Changing a minibinder residue by residue against a Muribaculaceae protein

The target, a Type I restriction enzyme R protein N-terminal domain-containing protein from Muribaculaceae: MNTYNKIWKNISRQLKYAKNSPQETDYQSAIYEIITDSDYLGWPSDRVKREYPVQMGSIKKSDIVLLDSDLSPLIAIEVKLSNSASNGIEQLGSYMDRCEPRLVFGITIKDSFNLFYDENTGRSIHSIKDAAITASIDNPSDIDGIKLVELLYFQNFDVDILKAFCGERLTALLQ

The starting binder, 65 residues long: MSESQQEIFEFFLTELERAKESGYEELAEPLEKMLRGLKRAKSEDSFKAIAQFYVLQIFSILERQ

In silico complex, binder last:
């Protein structure tokens, strides 16, 4: 908990100004560094790709893609500058729908991180209110930002730890 | 699903049954959605991401209590 608070605070500091960069690729690079830095989200660099095509040879690309252990797309990320006219949601939804297998997680990043979980097989994401988690970059103590860090922290993919931790807390609360 | 994934699935199925027996619908709803998602997951990492996503929602519910 305290670790994720510090990480979100540091993400907010780094991106507060980066979202106003002169070029969108500078903002994308700042986000890539946060994803791959062991002091932040800690993803191995071979699990994070930039300008990644939906399929080999496709012109449809995602700004940043997090890969699973089979090196297949897991989470797609679209990045927009604060002053962009676009929020990237349609681009994200199109990428997720065209992947094989279809992606169920996606993130847009503009003035906020917006996590989308599309459990339905074809209902497109359309607006910010379809987001499951929205975390404001300008708010270094945003509780939803701390939750998003915990979700995306690379070391948290150990499901045996999740099972044990969740079971103890559920048991305690139901008693 | 692998044996490890099956054990995790059965654990959360048991927790869903407990939530339903207790009438705790606010907890039962995310558990039902989790189990549906876990059953359809295409990879180990997708399974983990879905599980973690719903576990965070469950913790948020439990901390409000």
């Amino acid at each position: 908990m305290n670790t994720y608070n510090k990480i979100w605070k540091n993400i907010s500091r780094q991106l507060k100004y980066a979202k106003n960069s002169p070029q969108e690729t500078d903002y994308q690079s700042a986000i890539y560094e946060i994803i791959t830095d062991s002091d932040y989200l800690g993803w191995p660099s071979d699990r994070v790709k930039r300008e990644y095509p939906v399929q080999m040879g496709s012109i449809k690309k995602s700004d940043i893609v997090l890969l699973d252990s089979d090196l297949s797309p897991l989470i797609a990320i679209e990045v927009k500058l604060s002053n962009s006219a676009s929020n990237g949601i349609e681009q994200l939804g199109s990428y997720m729908d065209r992947c094989e297998p279809r992606l169920v997680f996606g993130i847009t990043i503009k003035d906020s991180f917006n996590l989308f979980y599309d459990e339905n097989t074809g209902r497109s994401i359309h607006s910010i209110k379809d987001a499951a988690i929205t975390a404001s970059i300008d708010n270094p103590s945003d509780i939803d930002g701390i939750k998003l860090v915990e979700l995306l922290y690379f070391q948290n993919f150990d499901v045996d730890i999740l099972k044990a931790f969740c079971g103890e807390r559920l048991t305690a609360l139901l008693q | 699903m692998s044996e490890s994934q099956q054990e995790i699935f059965e654990f959360f199925l048991t927790e869903l049954e407990r939530a339903k027996e207790s009438g705790y619908e606010e907890l039962a709803e995310p558990l039902e959605k989790m189990l549906r998602g876990l059953k359809r997951a295409k990879s180990e990492d997708s399974f983990k991401a879905i599980a973690q996503f719903y576990v965070l929602q469950i913790f948020s519910i439990l901390e409000r209590q």

The binder rests mainly on its third helix, with help from the first. It covers a hydrophobic surface formed by target strands (Phe105, Tyr117, Ile133), helices (Leu151, Leu162, Phe165, Leu170) and a loop (Phe157). Charged target residues, including Arg47, Asp68, Glu119, Lys147 and Arg169, border this surface.

All structures and shifts in binding here are a computer model's predictions, not measurements. Each round starts from the best design so far, the parent. Changed residues always belong to the binder.

1. Arg36Leu replaces a second-helix arginine that forms a salt bridge with target Glu119. The design ranks about level with the parent, which stays. Leucine finds no steady partner, and binder Arg40 loses its hydrogen bond to the Glu119 backbone, so these polar contacts seem to contribute little.

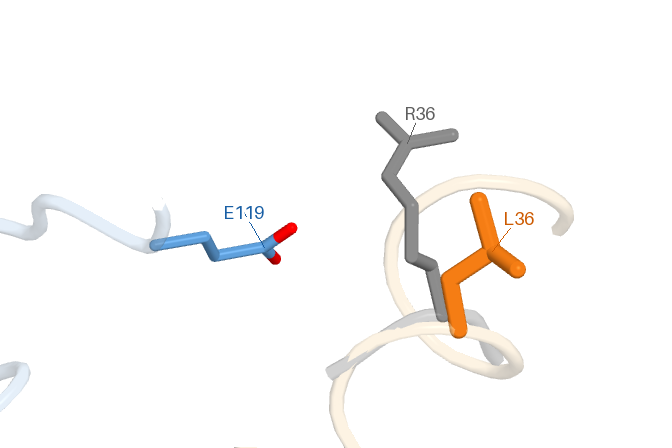
Arg36Leu beside target Glu119, with the old side chain gray, the new one orange and target residues blue. These views use one predicted model apiece and draw its polar contacts as dashes; a bond that most other predictions lack is treated as absent in the text.

2. Leu31Phe enlarges a second-helix residue with no steady target contact. The calculation is indifferent, and the change is dropped. Phenylalanine does not engage the target either. Around target Glu119, binder Arg40 trades its backbone hydrogen bond for a salt bridge and binder Tyr54 loses a hydrogen bond, apparently at no net cost.

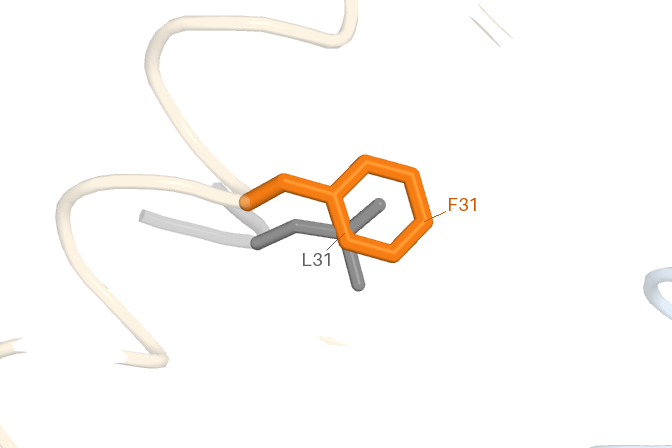
Leu31Phe, with no target residue near enough to draw.

3. Ser60Asp alters a third-helix serine that hydrogen-bonds to target Lys147. The change is favored by the calculation and enters the parent. Aspartate forms a salt bridge with the same lysine, and matching that positive charge is the likely benefit. Binder Phe11 and Glu44 also pick up packing against target Leu170 and Val159, respectively.

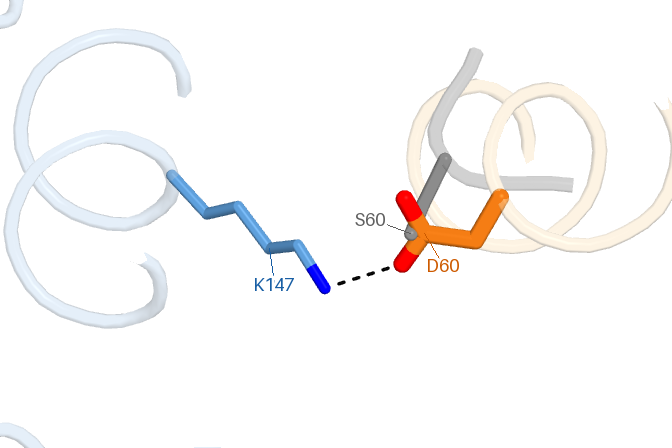
Ser60Asp and target Lys147.

4. Ser43Asn falls in the loop before the third helix, where serine hydrogen-bonds to target Asp68. The result is a predicted loss, so serine stays. Asparagine keeps the bond and packs against Asp68, while binder Lys42 and Asp45 add polar contacts nearby. These gains do not explain the loss; perhaps the loop accommodates the smaller serine more comfortably.

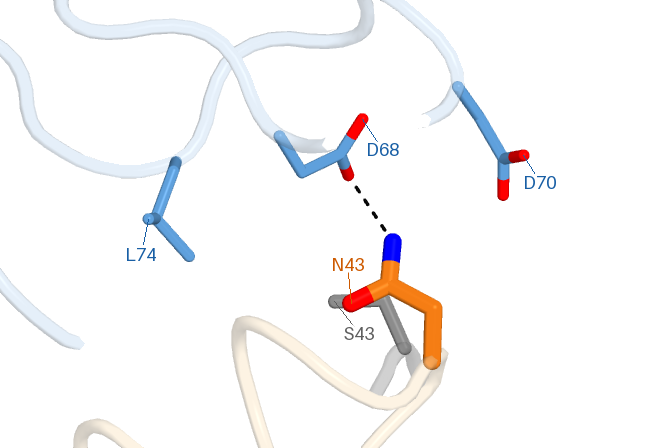
Ser43Asn with target Asp68, Asp70 and Leu74.

5. Phe11Leu and Val55Phe come together. Phe11, in the first helix, lies against target Leu170, and Val55, in the third, against target Cys166. The pair ranks lower and is discarded. The model cannot place this binder with confidence, so there are no new contacts to interpret. A ring at 55 might crowd the target helix, or shrinking 11 might remove support, but the two effects cannot be separated.

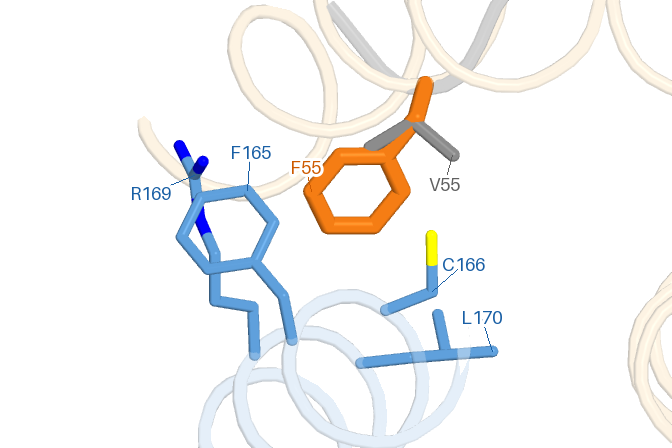
Val55Phe with target Phe165, Cys166, Arg169 and Leu170.

6. Leu56Arg puts a charge in the third helix, where leucine packs against target Lys147 and Glu150. This is computed to be unfavorable, and leucine remains. Arginine gains a salt bridge with Glu150 but also lies against the positive Lys147. Nearby like charge and the cost of partly burying an arginine may outweigh the new pairing.

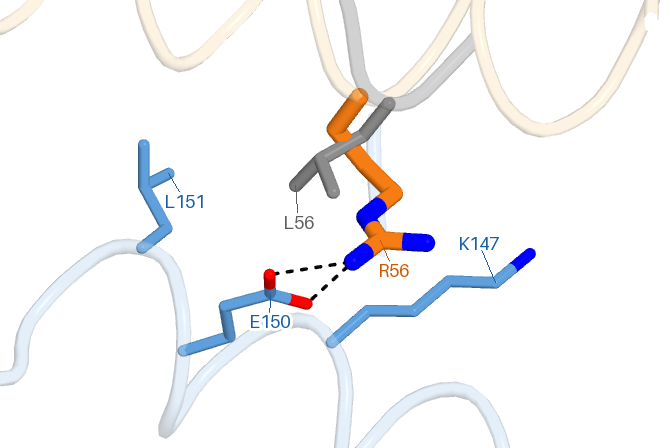
Leu56Arg among target Lys147, Glu150 and Leu151.

7. Lys48Val replaces a third-helix lysine that hydrogen-bonds to the backbone of target Phe157 and lies across Phe157, Asp158, Val159 and Leu162. The predicted gain is large, and this design becomes the parent. Valine gives up the hydrogen bond and Asp158 but keeps the hydrophobic partners. Binder Ile8 and Ala51 now reach target Leu162, and binder Ser4 reaches Val159, although binder Leu56 loses target Glu150. A compact, nonpolar side chain probably suits this greasy patch better and lets its neighbors settle in.

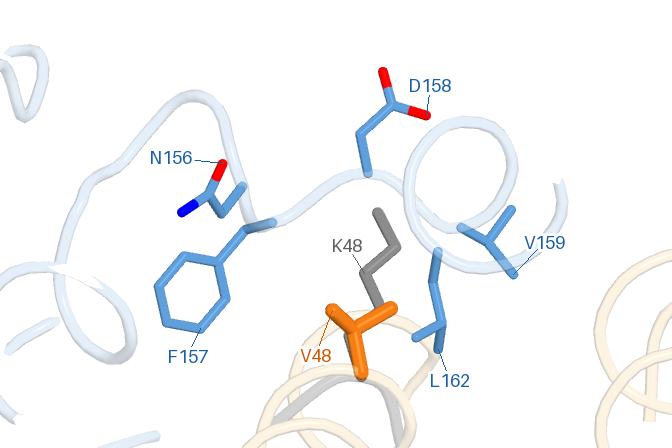
Lys48Val with target Phe157, Asp158, Val159 and Leu162.

8. Leu27Ile and Asp45Glu are tried jointly. Leu27, in the second helix, has no steady contact in this parent. Asp45, early in the third, forms a salt bridge with target Arg47, hydrogen-bonds to the Ser69 backbone and packs against Asp68, Leu74 and Phe157. The ranking hardly moves, and neither is kept. Ile27 only grazes target Leu174. Glu45 preserves the old contacts and adds a hydrogen bond to Ser69, but brings its charge close to Asp68.

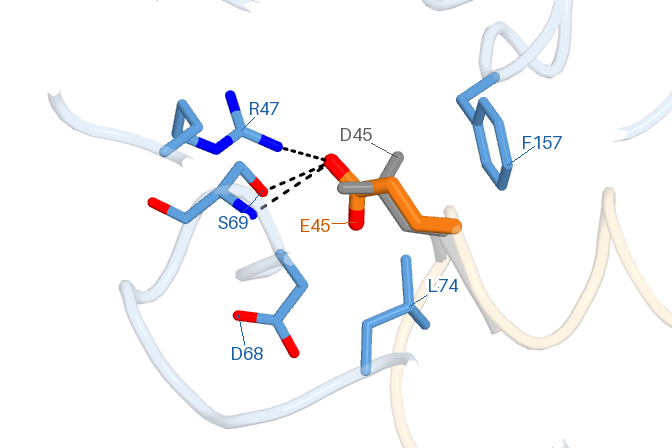
Asp45Glu with target Arg47, Asp68, Ser69, Leu74 and Phe157.

9. Asp45Glu now comes alone, replacing the same partner of target Arg47. It is computed to be neutral, so aspartate stays. The salt bridge and extra Ser69 bond appear again, while binder Ser43 loses its bond to target Asp68. The longer acid's added contact may be offset by repulsion from Asp68.

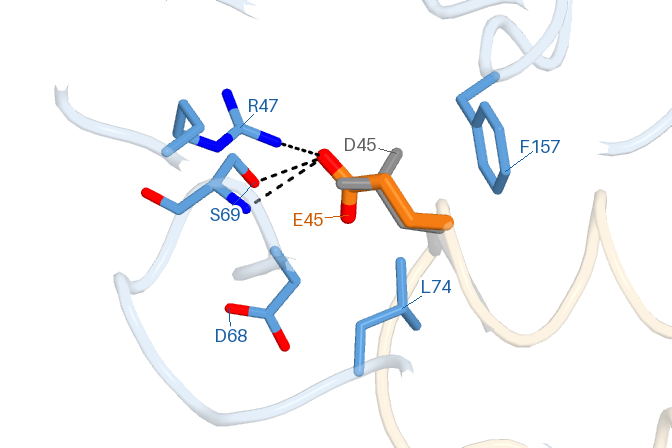
Asp45Glu on its own, beside target Arg47, Asp68 and Ser69.

10. Gln52Ser shortens a third-helix residue that only brushes target Leu151, Asn156 and Leu162. The calculation has no clear preference, and the parent stands. Serine still skims both leucines, which suggests that glutamine's extra length contributes little in this design.

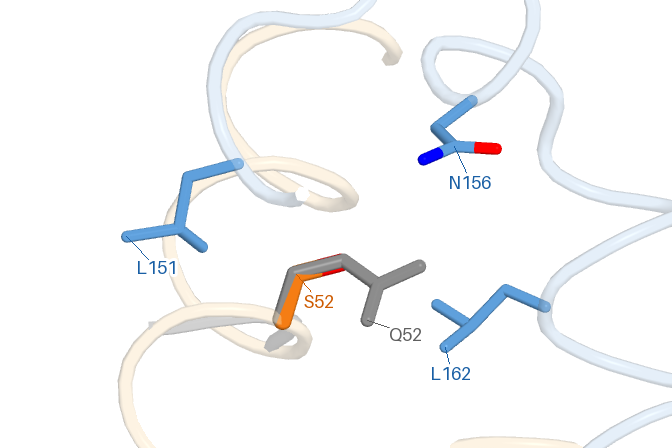
Gln52Ser near target Leu151, Asn156 and Leu162.

11. Ser22Lys and Val55Leu combine a first-helix position lacking steady contact with one that now packs against target Phe165. There is no predicted gain or loss, and both are set aside. Lys22 hydrogen-bonds to the backbone of target Leu174, and Leu55 keeps Phe165. A somewhat larger aliphatic residue seems to fit at 55, at least in this pairing.

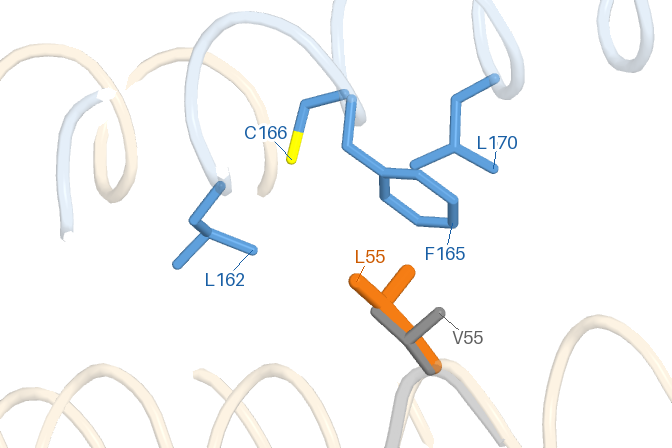
Val55Leu with target Leu162, Phe165, Cys166 and Leu170.

12. Arg18His changes a first-helix residue with no lasting target partner. It ranks alongside the parent and is not adopted. Histidine also stays clear of the target, which probably explains the flat result, although binder Ala49 gains contact with target Phe157.

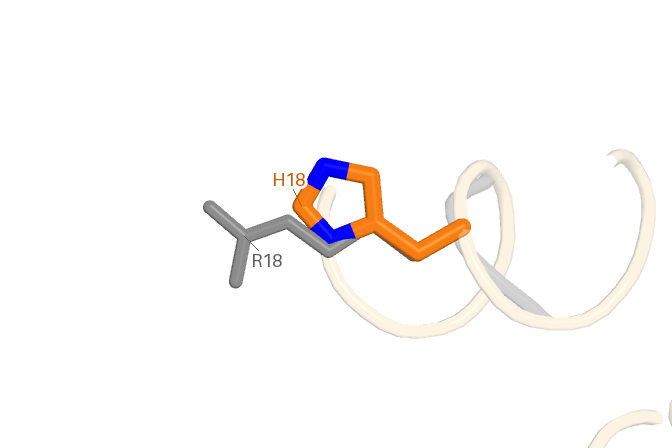
Arg18His, with no target residue within drawing range.

13. Leu56Met swaps the leucine resting on target Lys147 for a more flexible nonpolar residue. The predicted effect is negligible, so leucine stays. Methionine extends to target Glu150 and Leu151, while binder Arg40 loses its bond to the Glu119 backbone. Being uncharged may be why methionine is tolerated where arginine is not.

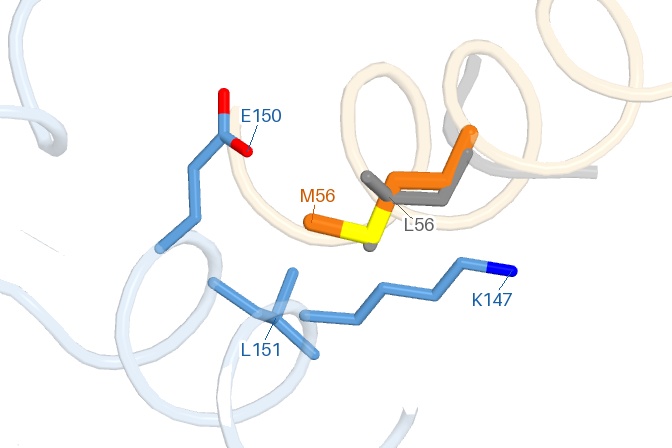
Leu56Met with target Lys147, Glu150 and Leu151.

14. Ser4Thr adds a methyl group near the start of the first helix, where serine touches target Val159 and hydrogen-bonds to Asp160. The calculation treats the designs as near equals, and the parent is retained. Threonine keeps Val159 and exchanges the hydrogen bond for packing against Lys163, seemingly an even trade.

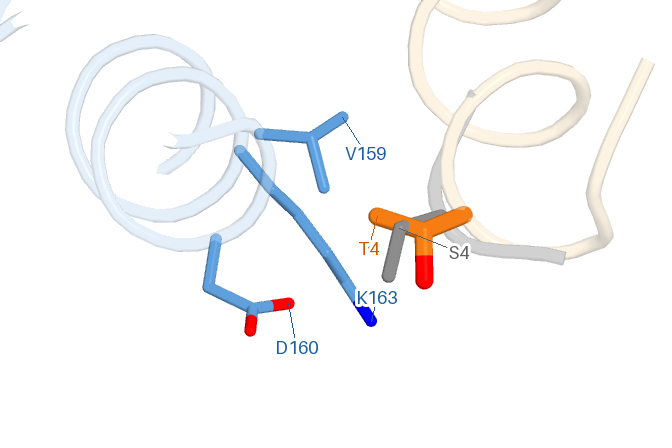
Ser4Thr beside target Val159, Asp160 and Lys163.

15. Asp60Trp substitutes a large aromatic residue for the acid paired with target Lys147. It is disfavored by the calculation, and aspartate stays. Tryptophan makes only glancing contact with the lysine, though binder Leu56 regains target Glu150. Since aspartate outranks both serine and tryptophan, negative charge looks like the useful feature here.

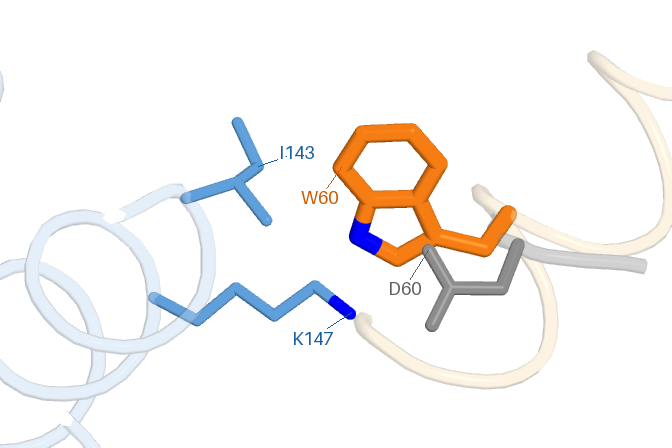
Asp60Trp with target Ile143 and Lys147.

16. Ser43Asp and Ala51Gly alter the loop serine that packs against and hydrogen-bonds to target Asp68, and a third-helix alanine resting on target Leu162. Together they give a predicted loss and are dropped. Asp43 sits near the like charges of target Asp68 and Asp70, binder Asp45 also ends up close to Asp68, and Gly51 scarcely reaches Leu162. Repulsion, thinner packing and glycine's tendency to loosen helices could each contribute.

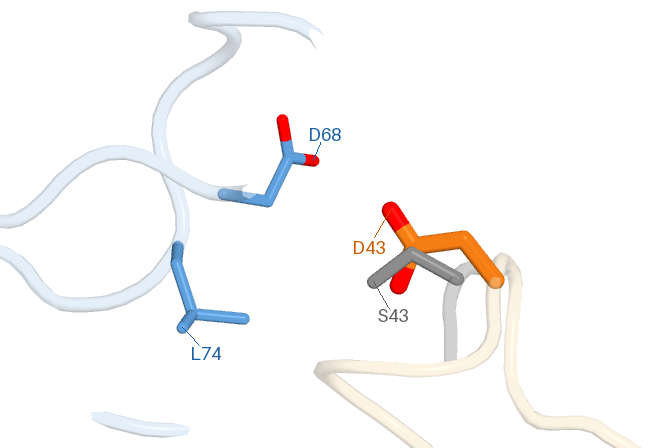
Ser43Asp near target Asp68 and Leu74.

17. Ile8Val trims a first-helix residue packed against target Leu162 and Lys163. The ranking is essentially unchanged, and isoleucine remains. Valine holds both partners, and binder Phe47 gains contact with target Val159, so the extra carbon appears dispensable.

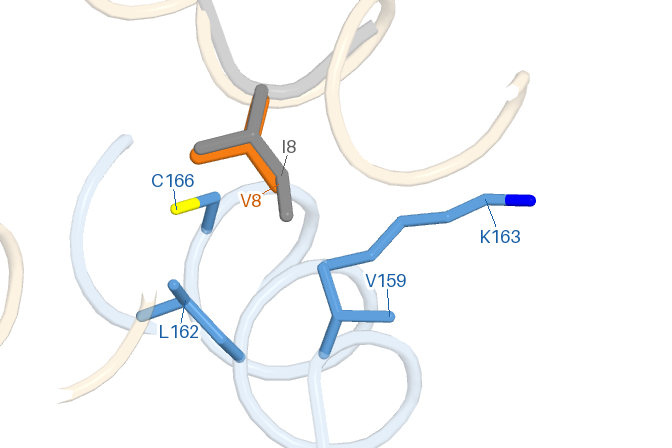
Ile8Val with target Val159, Leu162, Lys163 and Cys166.

18. Phe53Leu and Phe59Val shrink two third-helix aromatics. Phe53 lies on target Phe105, Leu115, Tyr117, Ala132 and Ile133, and Phe59 on target Phe165. The pair is computed to be favorable and joins the parent. Leu53 leaves Phe105 and Leu115 but gains Leu151, while Val59 contacts Leu173 instead of Phe165. Binder Phe11 reaches target Leu174, and binder Arg40 forms a salt bridge with target Glu119. Smaller side chains may let the helix seat better, but neither change can be credited alone.

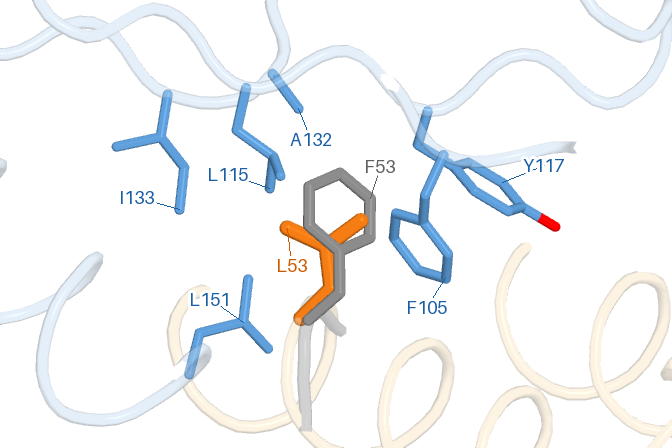
Phe53Leu with target Phe105, Leu115, Tyr117, Ala132, Ile133 and Leu151.

19. Leu56Met is tried on this updated parent, where leucine still packs against target Lys147. Again the calculation calls it even, and leucine stays. Methionine adds target Glu150 and Leu151, but binder Gln52 loses a hydrogen bond to Glu150 and binder Leu53 loses Leu151. It seems to take over its neighbors' contacts without adding much.

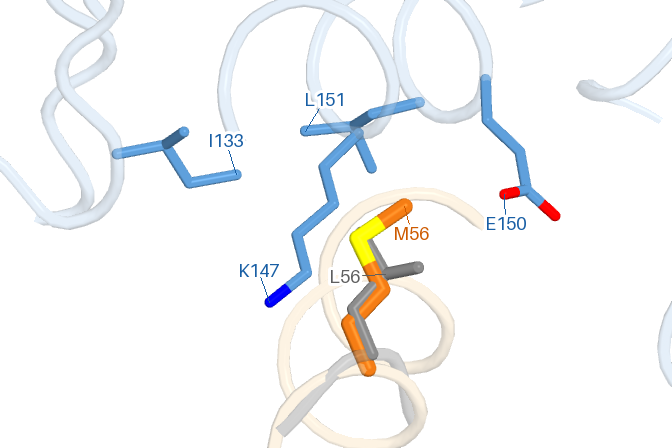
Leu56Met with target Ile133, Lys147, Glu150 and Leu151.

The best design overall carries Lys48Val, Phe53Leu, Phe59Val and Ser60Asp. It ranks far higher than the start, and its interface is predicted with confidence.

Its sequence: MSESQQEIFEFFLTELERAKESGYEELAEPLEKMLRGLKRAKSEDSFVAIAQLYVLQIVDILERQ

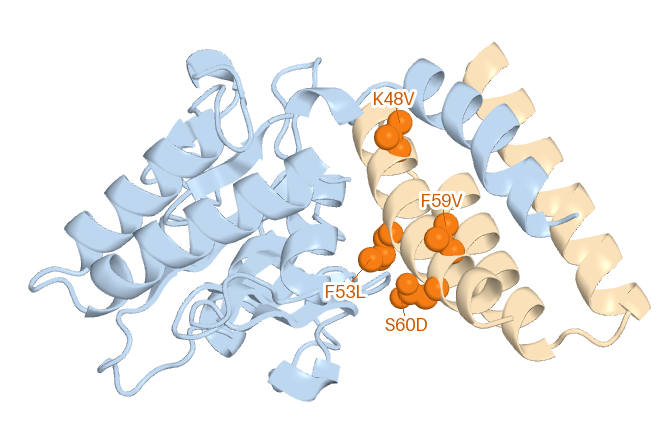
The whole final complex, with the target pale blue, the binder pale orange and side chains that differ from the start as orange spheres.

For this target, the predictions favor a third helix with a compact, nonpolar face. The clearest preference is valine over lysine at binder position 48, against target Phe157 and Val159. Leucine at 53, on target Tyr117, Ala132, Ile133 and Leu151, and valine at 59, on Leu173, are favored as a pair. Position 55 accepts valine or apparently leucine against target Phe165, and 56 accepts leucine or methionine. From the first helix, binder Ile8, Phe11 and Phe12 cover the target helix from Leu162 to Leu174.

At the edges, the predictions favor an acid at binder position 60, facing target Lys147, and serine over asparagine at 43. Either acid at 45 pairs with target Arg47. Binder Glu63 pairs with target Arg169, though its value is untested.

The calculation argues against arginine at 56, tryptophan at 60, and the combinations of Leu11 with Phe55 and Asp43 with Gly51. Extra contacts alone are a poor guide, since several changes add them without improving predicted binding.